Student: The target is Neuronal growth regulator 1: MQVHLTVQVPPKIYDISSDMTINEGTNVTLTCLATGKPEPSISWRHISPSAKPFENGQYLDIYGITRDQAGEYECSAENDVSFPDVKKVKIVVNCSSMANKEL
The starting minibinder is: NKKIIIKILLKILKIFRKKRRKYLKKLKYFKKYGINKKIYNKYLKIFQIYHKIVHILEYILQILLA

Modelled complex:
């Protein structure tokens, strides 16, 4: 008899990008890695009144970050075994007057 | 016999996994929409019971399949 048993494990974020301060116009990649069985679904969202959820995987790429994209970003790992595991990252965006005036 | 017991336990495991998921979905809904804490805590306790039952069944099955 061939039997398949997979023991289910709740989601747990074990690696996430550190809080950062970066210059406006920089490209940023946020990373979020989790364990769990079944493999968790990873999503990111920017925490703001008008922000929509991103349904991205382990990586969130922000090309040419603007001051409006500063603030807290939230990673959620979910596999329906238990409550999601949630962690936050803060991005501070520096705006240089010289960089600003060239455009 | 051992083979029959394993088959029965796998069926029971499947039932309790479904029950656990059902209550987890209900709890997520209650948290999102701010339901009465007394009702939330009741459902949380039920979820925790099913979660423990699933854990015990998985443990027993691991021993039987070893």
């Amino acid at each position: 008899m061939q039997v398949h048993l997979t023991v289910q494990v709740p989601p747990k974020i074990y690696d996430i990008s550190s809080d950062m301060t970066i210059n406006e116009g920089t490209n940023v990649t946020l990373t979020c890695l989790a364990t769990g069985k079944p493999e968790p679904s990873i999503s990111w969202r920017h925490i703001s009144p008008s922000a929509k959820p991103f349904e991205n995987g382990q990586y969130l790429d922000i090309y040419g970050i603007t001051r409006d994209q500063a603030g807290e970003y939230e990673c959620s790992a979910e596999n329906d075994v238990s409550f999601p595991d949630v962690k936050k990252v803060k991005i501070v965006v520096n705006c240089s007057s010289m960089a600003n005036k060239e455009l | 016999n051992k083979k029959i017991i394993i088959k029965i336990l796998l069926k029971i495991l499947k039932i309790f996994r479904k029950k656990r998921r059902k209550y987890l979905k209900k709890l997520k809904y209650f948290k999102k929409y701010g339901i009465n804490k007394k009702i939330y805590n009741k459902y949380l306790k039920i979820f925790q019971i099913y979660h423990k039952i699933v854990h015990i069944l998985e443990y027993i099955l691991q021993i039987l399949l070893a």
All structures and binding effects here are computed, not measured.

Do I8K, K45T and L65I reduce the binder's predicted affinity?

Tutor: No, they raise it, and this mutant becomes the current lead. On the binder's second helix, Ile65 rests against the target's Val3 and Leu5, as leucine did. Its branching may suit that hydrophobic patch better, but the unchanged contacts cannot confirm this. Positions 8 and 45 make no lasting target contact.

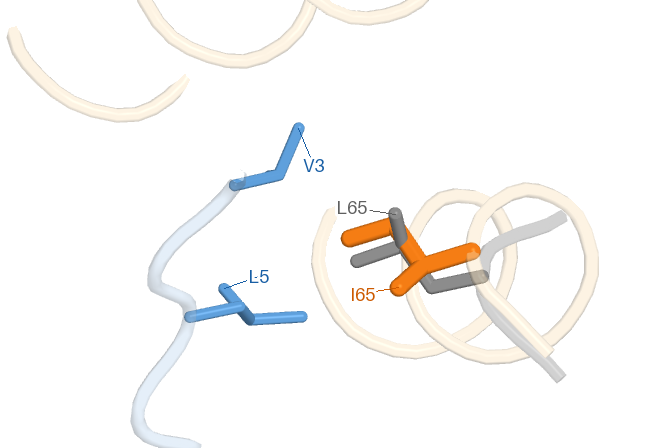
L65I beside the target's Val3 and Leu5, with the old side chain gray, the new one orange and target residues blue. These views use one predicted model apiece and draw its polar contacts as dashes; the text goes by what most predictions agree on, which may be fewer bonds.

Student: Is predicted binding diminished with R21I, L44K and F47I?

Tutor: Yes, greatly. In the first helix, Ile21 only grazes the target's Asp80, which arginine leaned on. In the second, Lys44 brings charge against the target's Phe83, and Ile47 shifts from Ser82 to Phe83. The binder's Lys28 also loses the target's Pro84. New contacts, including a hydrogen bond from the binder's Arg20 to the target's Val81 backbone, apparently cannot compensate.

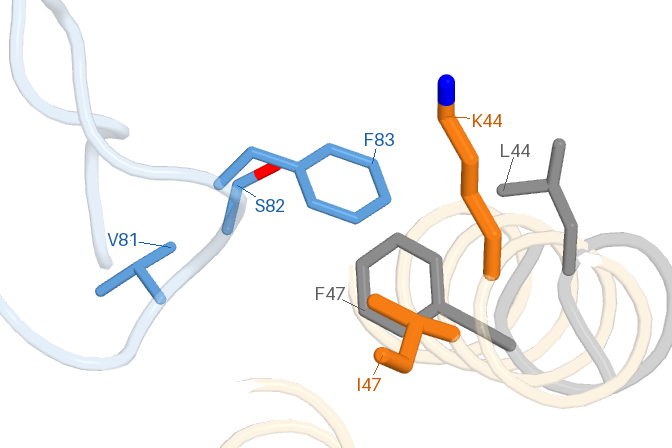
F47I and L44K near the target's Val81, Ser82 and Phe83.

Student: Are R17N, L24R and F47W predicted to be enhancing, neutral or detrimental?

Tutor: Strongly detrimental, with no reliable binding arrangement. The binder's Arg17 hydrogen-bonds to the target's Thr6 backbone, while Leu24 and Phe47 cover the target loop around Ser82. Asparagine may be too short, and arginine and tryptophan too bulky, but their effects cannot be separated.

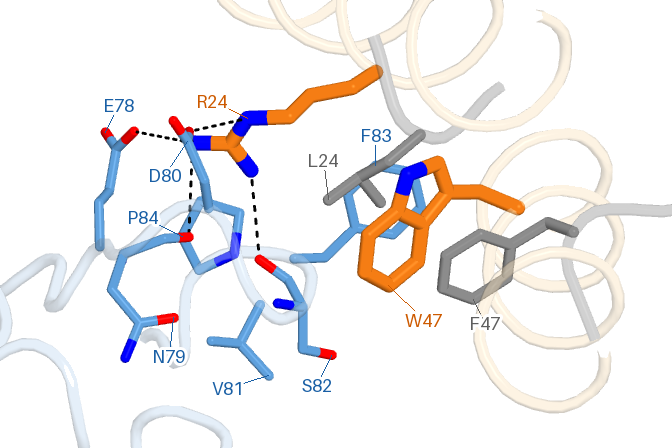
L24R and F47W along the target loop region from Glu78 to Pro84.

Student: True or false: the mutant with F47N, E58W and Q62L is predicted to bind about as well as the current lead.

Tutor: False; it is expected to bind far worse, and its placement is uncertain. The binder's Glu58 and Gln62 both touch the target's Val7, and Glu58 hydrogen-bonds to the Gln8 backbone. Tryptophan probably cannot reproduce that bond, while Asn47 gives up the ring beside the target's Ser82.

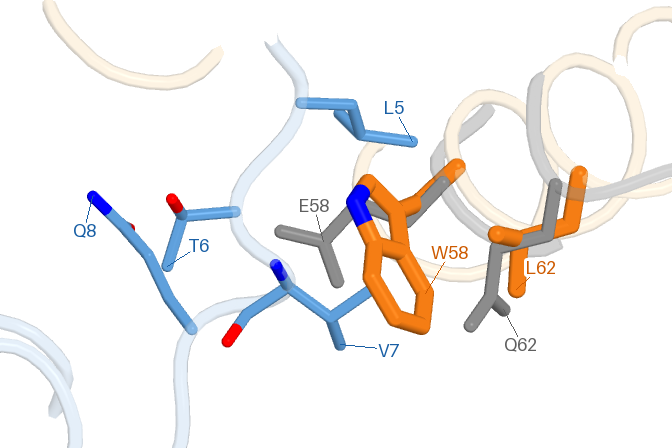
E58W and Q62L, laid onto the earlier pose, near the target's Val7 and Gln8.

Student: How does predicted affinity change with N1S and H51F?

Tutor: It rises, making this the current lead. In the second helix, His51 only brushed the target's Val81, whereas Phe51 sits against Pro10. Aromatic rings pair well with proline, a plausible source of the gain, although the binder's Leu61 loses the target's Leu5. Ser1 makes no lasting contact, but its contribution is not isolated.

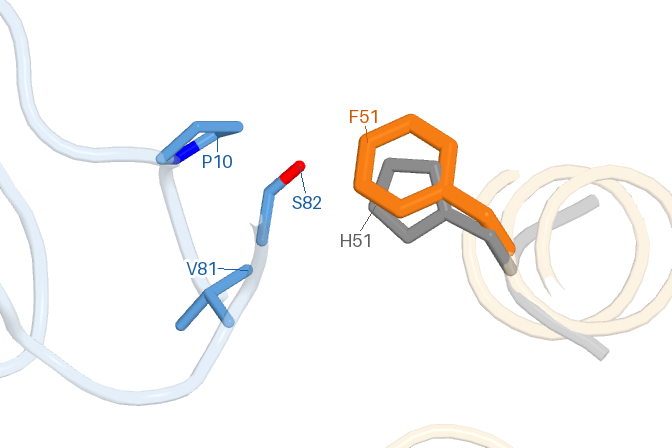
H51F near the target's Pro10, Val81 and Ser82.

Student: Do K3M and L27A weaken or strengthen the modelled grip?

Tutor: They strengthen it, and this mutant becomes the current lead. Early in the first helix, Lys3 hardly reached the target's Met1; Met3 settles against Val3, a suitably nonpolar partner. Ala27 largely withdraws from the target's Phe83, and the binder's Lys28 now lies against that ring, giving up its salt bridge to Asp80. Either edit could be responsible.

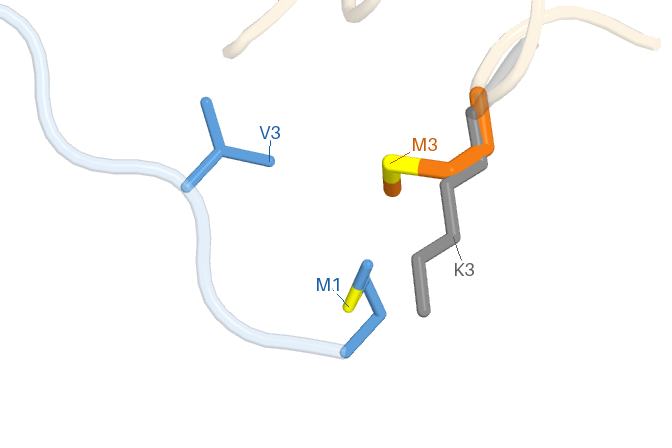
K3M beside the target's Met1 and Val3.

Student: Do K25R and N36S reduce predicted affinity?

Tutor: No, they leave it about as is, so the current lead stays. In the first helix, Arg25 forms a salt bridge with the target's Asp80, which lysine only skimmed. Water may compete with this pairing, limiting its value. Position 36, in the binder's loop, stays off the interface.

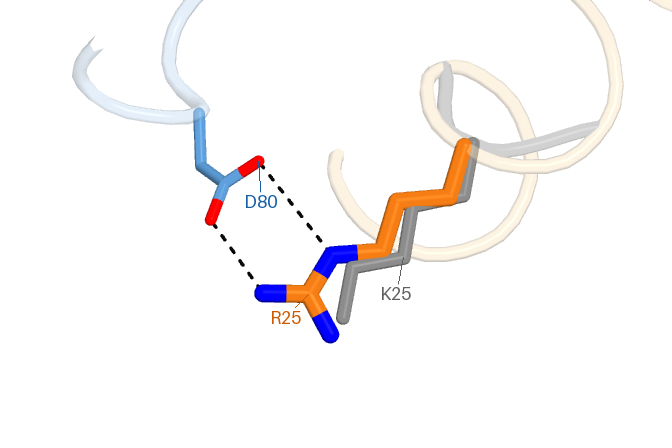
K25R beside the target's Asp80.

Student: Is predicted binding diminished with R20L, L44V and E58L?

Tutor: Yes, severely, and no dependable pose emerges. The binder's Arg20 hydrogen-bonds to the target's Gln8, and Glu58 to that residue's backbone. Leucine side chains can do neither, a likely cost. Val44 also shortens a side chain that touched the target's Phe83.

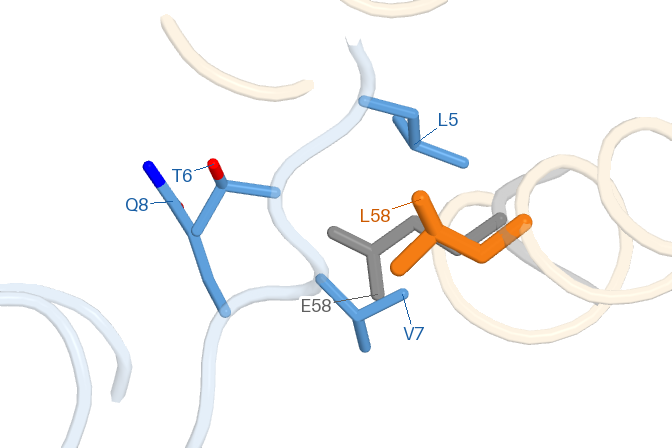
E58L, laid onto the earlier pose, near the target's Val7 and Gln8.

Student: How would you classify the predicted effect of K25R with L44N?

Tutor: Neutral. Arg25 again pairs with the target's Asp80. Asn44 keeps leucine's contact with the target's Phe83, and the binder's Ala27 now meets that ring too. Position 44 apparently need not be hydrophobic.

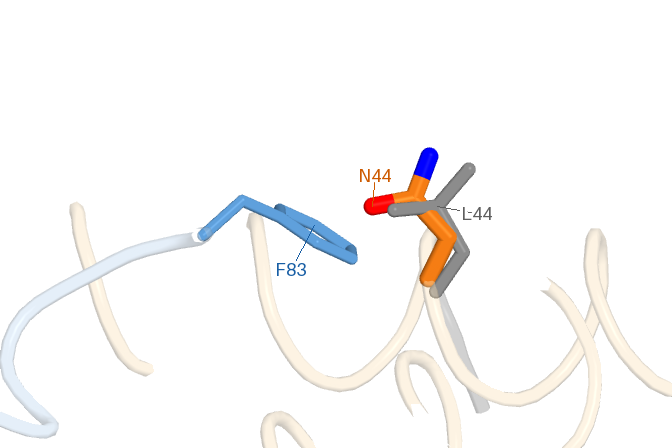
L44N beside the target's Phe83.

Student: True or false: M3L, I6Y and L24A leave predicted binding about equal.

Tutor: False; it is far worse, without a trustworthy pose. The binder's Met3 and Ile6 both contact the target's Val3, where tyrosine may be too large. Leu24 spans the target's Asp80, Ser82 and Phe83, a surface alanine probably cannot cover.

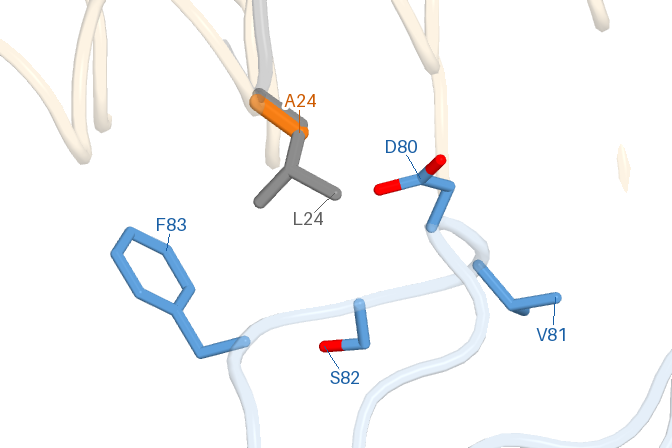
L24A, laid onto the earlier pose, near the target's Asp80, Ser82 and Phe83.

Student: What happens to predicted affinity with K25R and Y33H?

Tutor: It holds steady. Arg25's salt bridge to the target's Asp80 again brings no clear benefit, and first-helix position 33 has no persistent contact with either side chain.

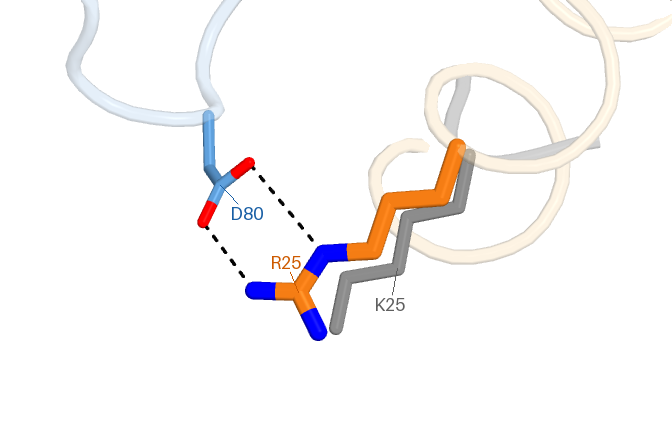
K25R next to the target's Asp80.

Student: Do K31I and E58R weaken or strengthen the modelled grip?

Tutor: They weaken it sharply, leaving the docking uncertain. The binder's Lys31 only grazed the target's Phe83, so suspicion falls on Arg58. Glutamate can accept a hydrogen bond from the target's Gln8 backbone; arginine, like tryptophan and leucine, cannot do so with its side chain. That remains an inference, since position 58 never changes alone.

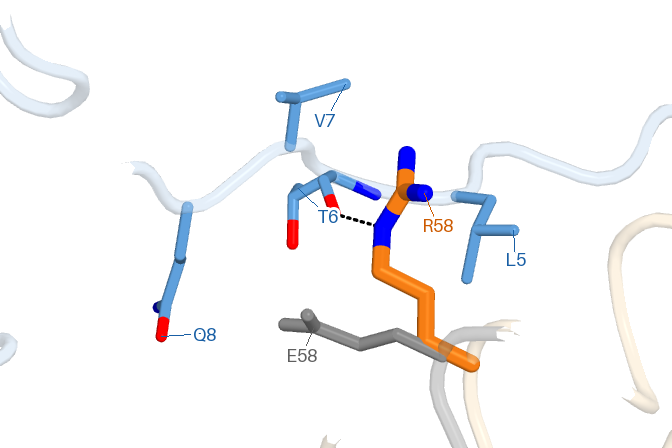
E58R near the target's Leu5, Thr6, Val7 and Gln8.

Student: Do L44N, K52I and I53K reduce predicted affinity?

Tutor: No, it stays much the same. Asn44 and Ala27 again touch the target's Phe83. Second-helix positions 52 and 53 do not engage the target, which probably explains why exchanging charged and nonpolar side chains is tolerated.

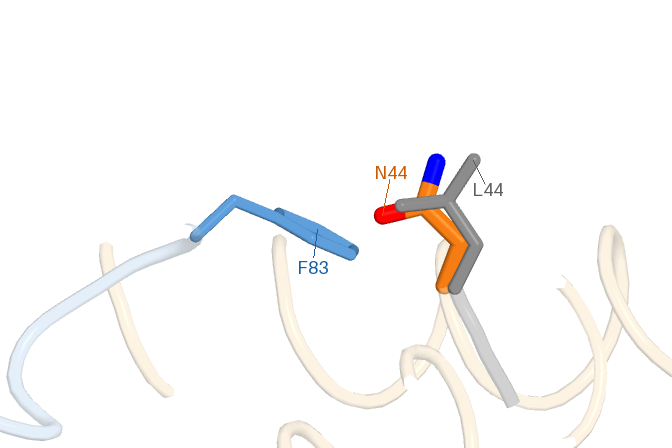
L44N next to the target's Phe83.

Student: Is predicted binding diminished with L44M and F47S?

Tutor: Yes, heavily, with no convincing pose. In the current lead, Phe47 covers the target's Ser82 and Phe83, and serine removes that broad surface. Methionine is a mild replacement for Leu44 beside the same ring, so position 47 is the likelier cause.

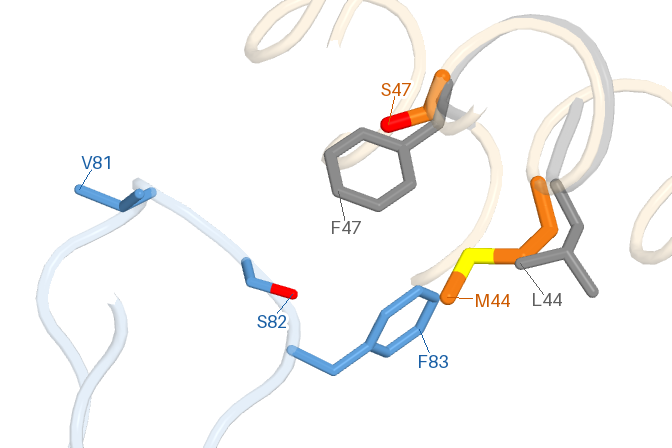
L44M and F47S, laid onto the earlier pose, near the target's Val81, Ser82 and Phe83.

Student: Are K25R, I39L and Q48M predicted to be enhancing, neutral or detrimental?

Tutor: Neutral. Arg25 bridges to the target's Asp80 as before, while second-helix positions 39 and 48 make no stable contact before or after.

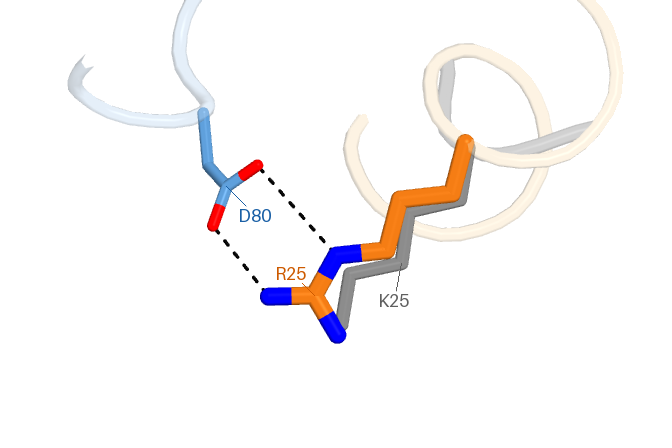
K25R with the target's Asp80.

Student: True or false: the mutant with K7M, K31L and L44N is predicted to match the current lead.

Tutor: True, roughly. The binder's Leu31 gains a fuller contact with the target's Phe83, joining Asn44 and Ala27. Meanwhile, Met7 gives up lysine's contact with the target's Met1 and only brushes Val3. These changes may offset each other, or each may matter little.

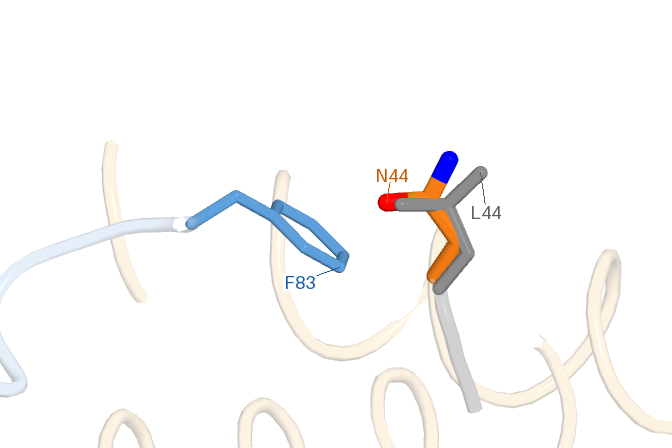
L44N against the target's Phe83.

Student: How does predicted affinity change with L10W and R20W?

Tutor: It falls steeply, and the binder has no well-defined placement. Its Leu10 lightly touches the target's Val3 and Leu5, where tryptophan may not fit. Arg20 hydrogen-bonds to the target's Gln8 and lies against Val81, a combination a rigid ring is unlikely to reproduce.

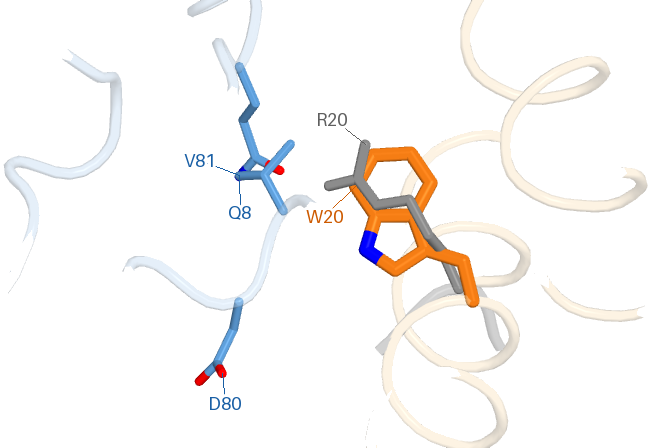
R20W, laid onto the earlier pose, near the target's Gln8, Asp80 and Val81.

Student: Which design is best overall?

Tutor: The one carrying N1S, K3M, I8K, L27A, K45T, H51F and L65I. It has a confidently modelled interface and is predicted to bind far better than the start: SKMIIIKKLLKILKIFRKKRRKYLKKAKYFKKYGINKKIYNKYLTIFQIYFKIVHILEYILQILIA

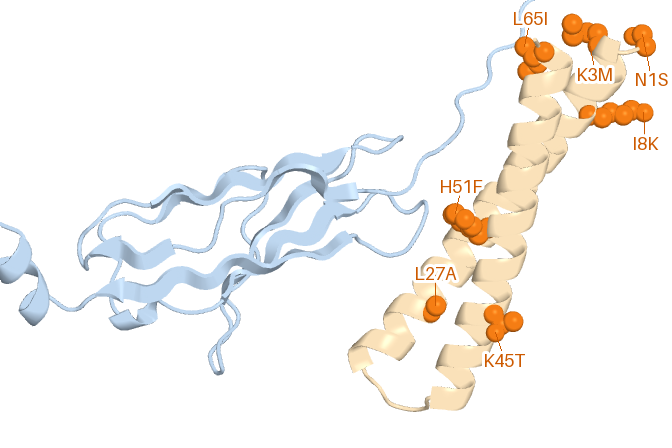
The final complex, with the target pale blue, the binder pale orange and side chains differing from the start as orange spheres.

Student: What does this target want from a binder?

Tutor: The predictions favor nonpolar side chains against its hydrophobic residues: the binder's Met3, Ile6 and Ile65 around the target's Val3 and Leu5, Phe51 against Pro10, and Leu24 and Phe47 over Ser82 and Phe83.

They also favor keeping long polar side chains. The binder's Arg17, Arg20 and Glu58 hydrogen-bond to the target's Thr6 and Gln8, Gln62 rests on Val7, Arg21 meets Asp80, and Lys28 pairs with Glu78. Binder position 44 accepts leucine or asparagine, and an added salt bridge from position 25 brings no clear gain.

The predictions argue against replacing the binder's Arg20, Leu24, Phe47 or Glu58, or crowding the interface with tryptophan. Every such mutant fares much worse, though each carries other edits too, so the blame at any single position remains an inference.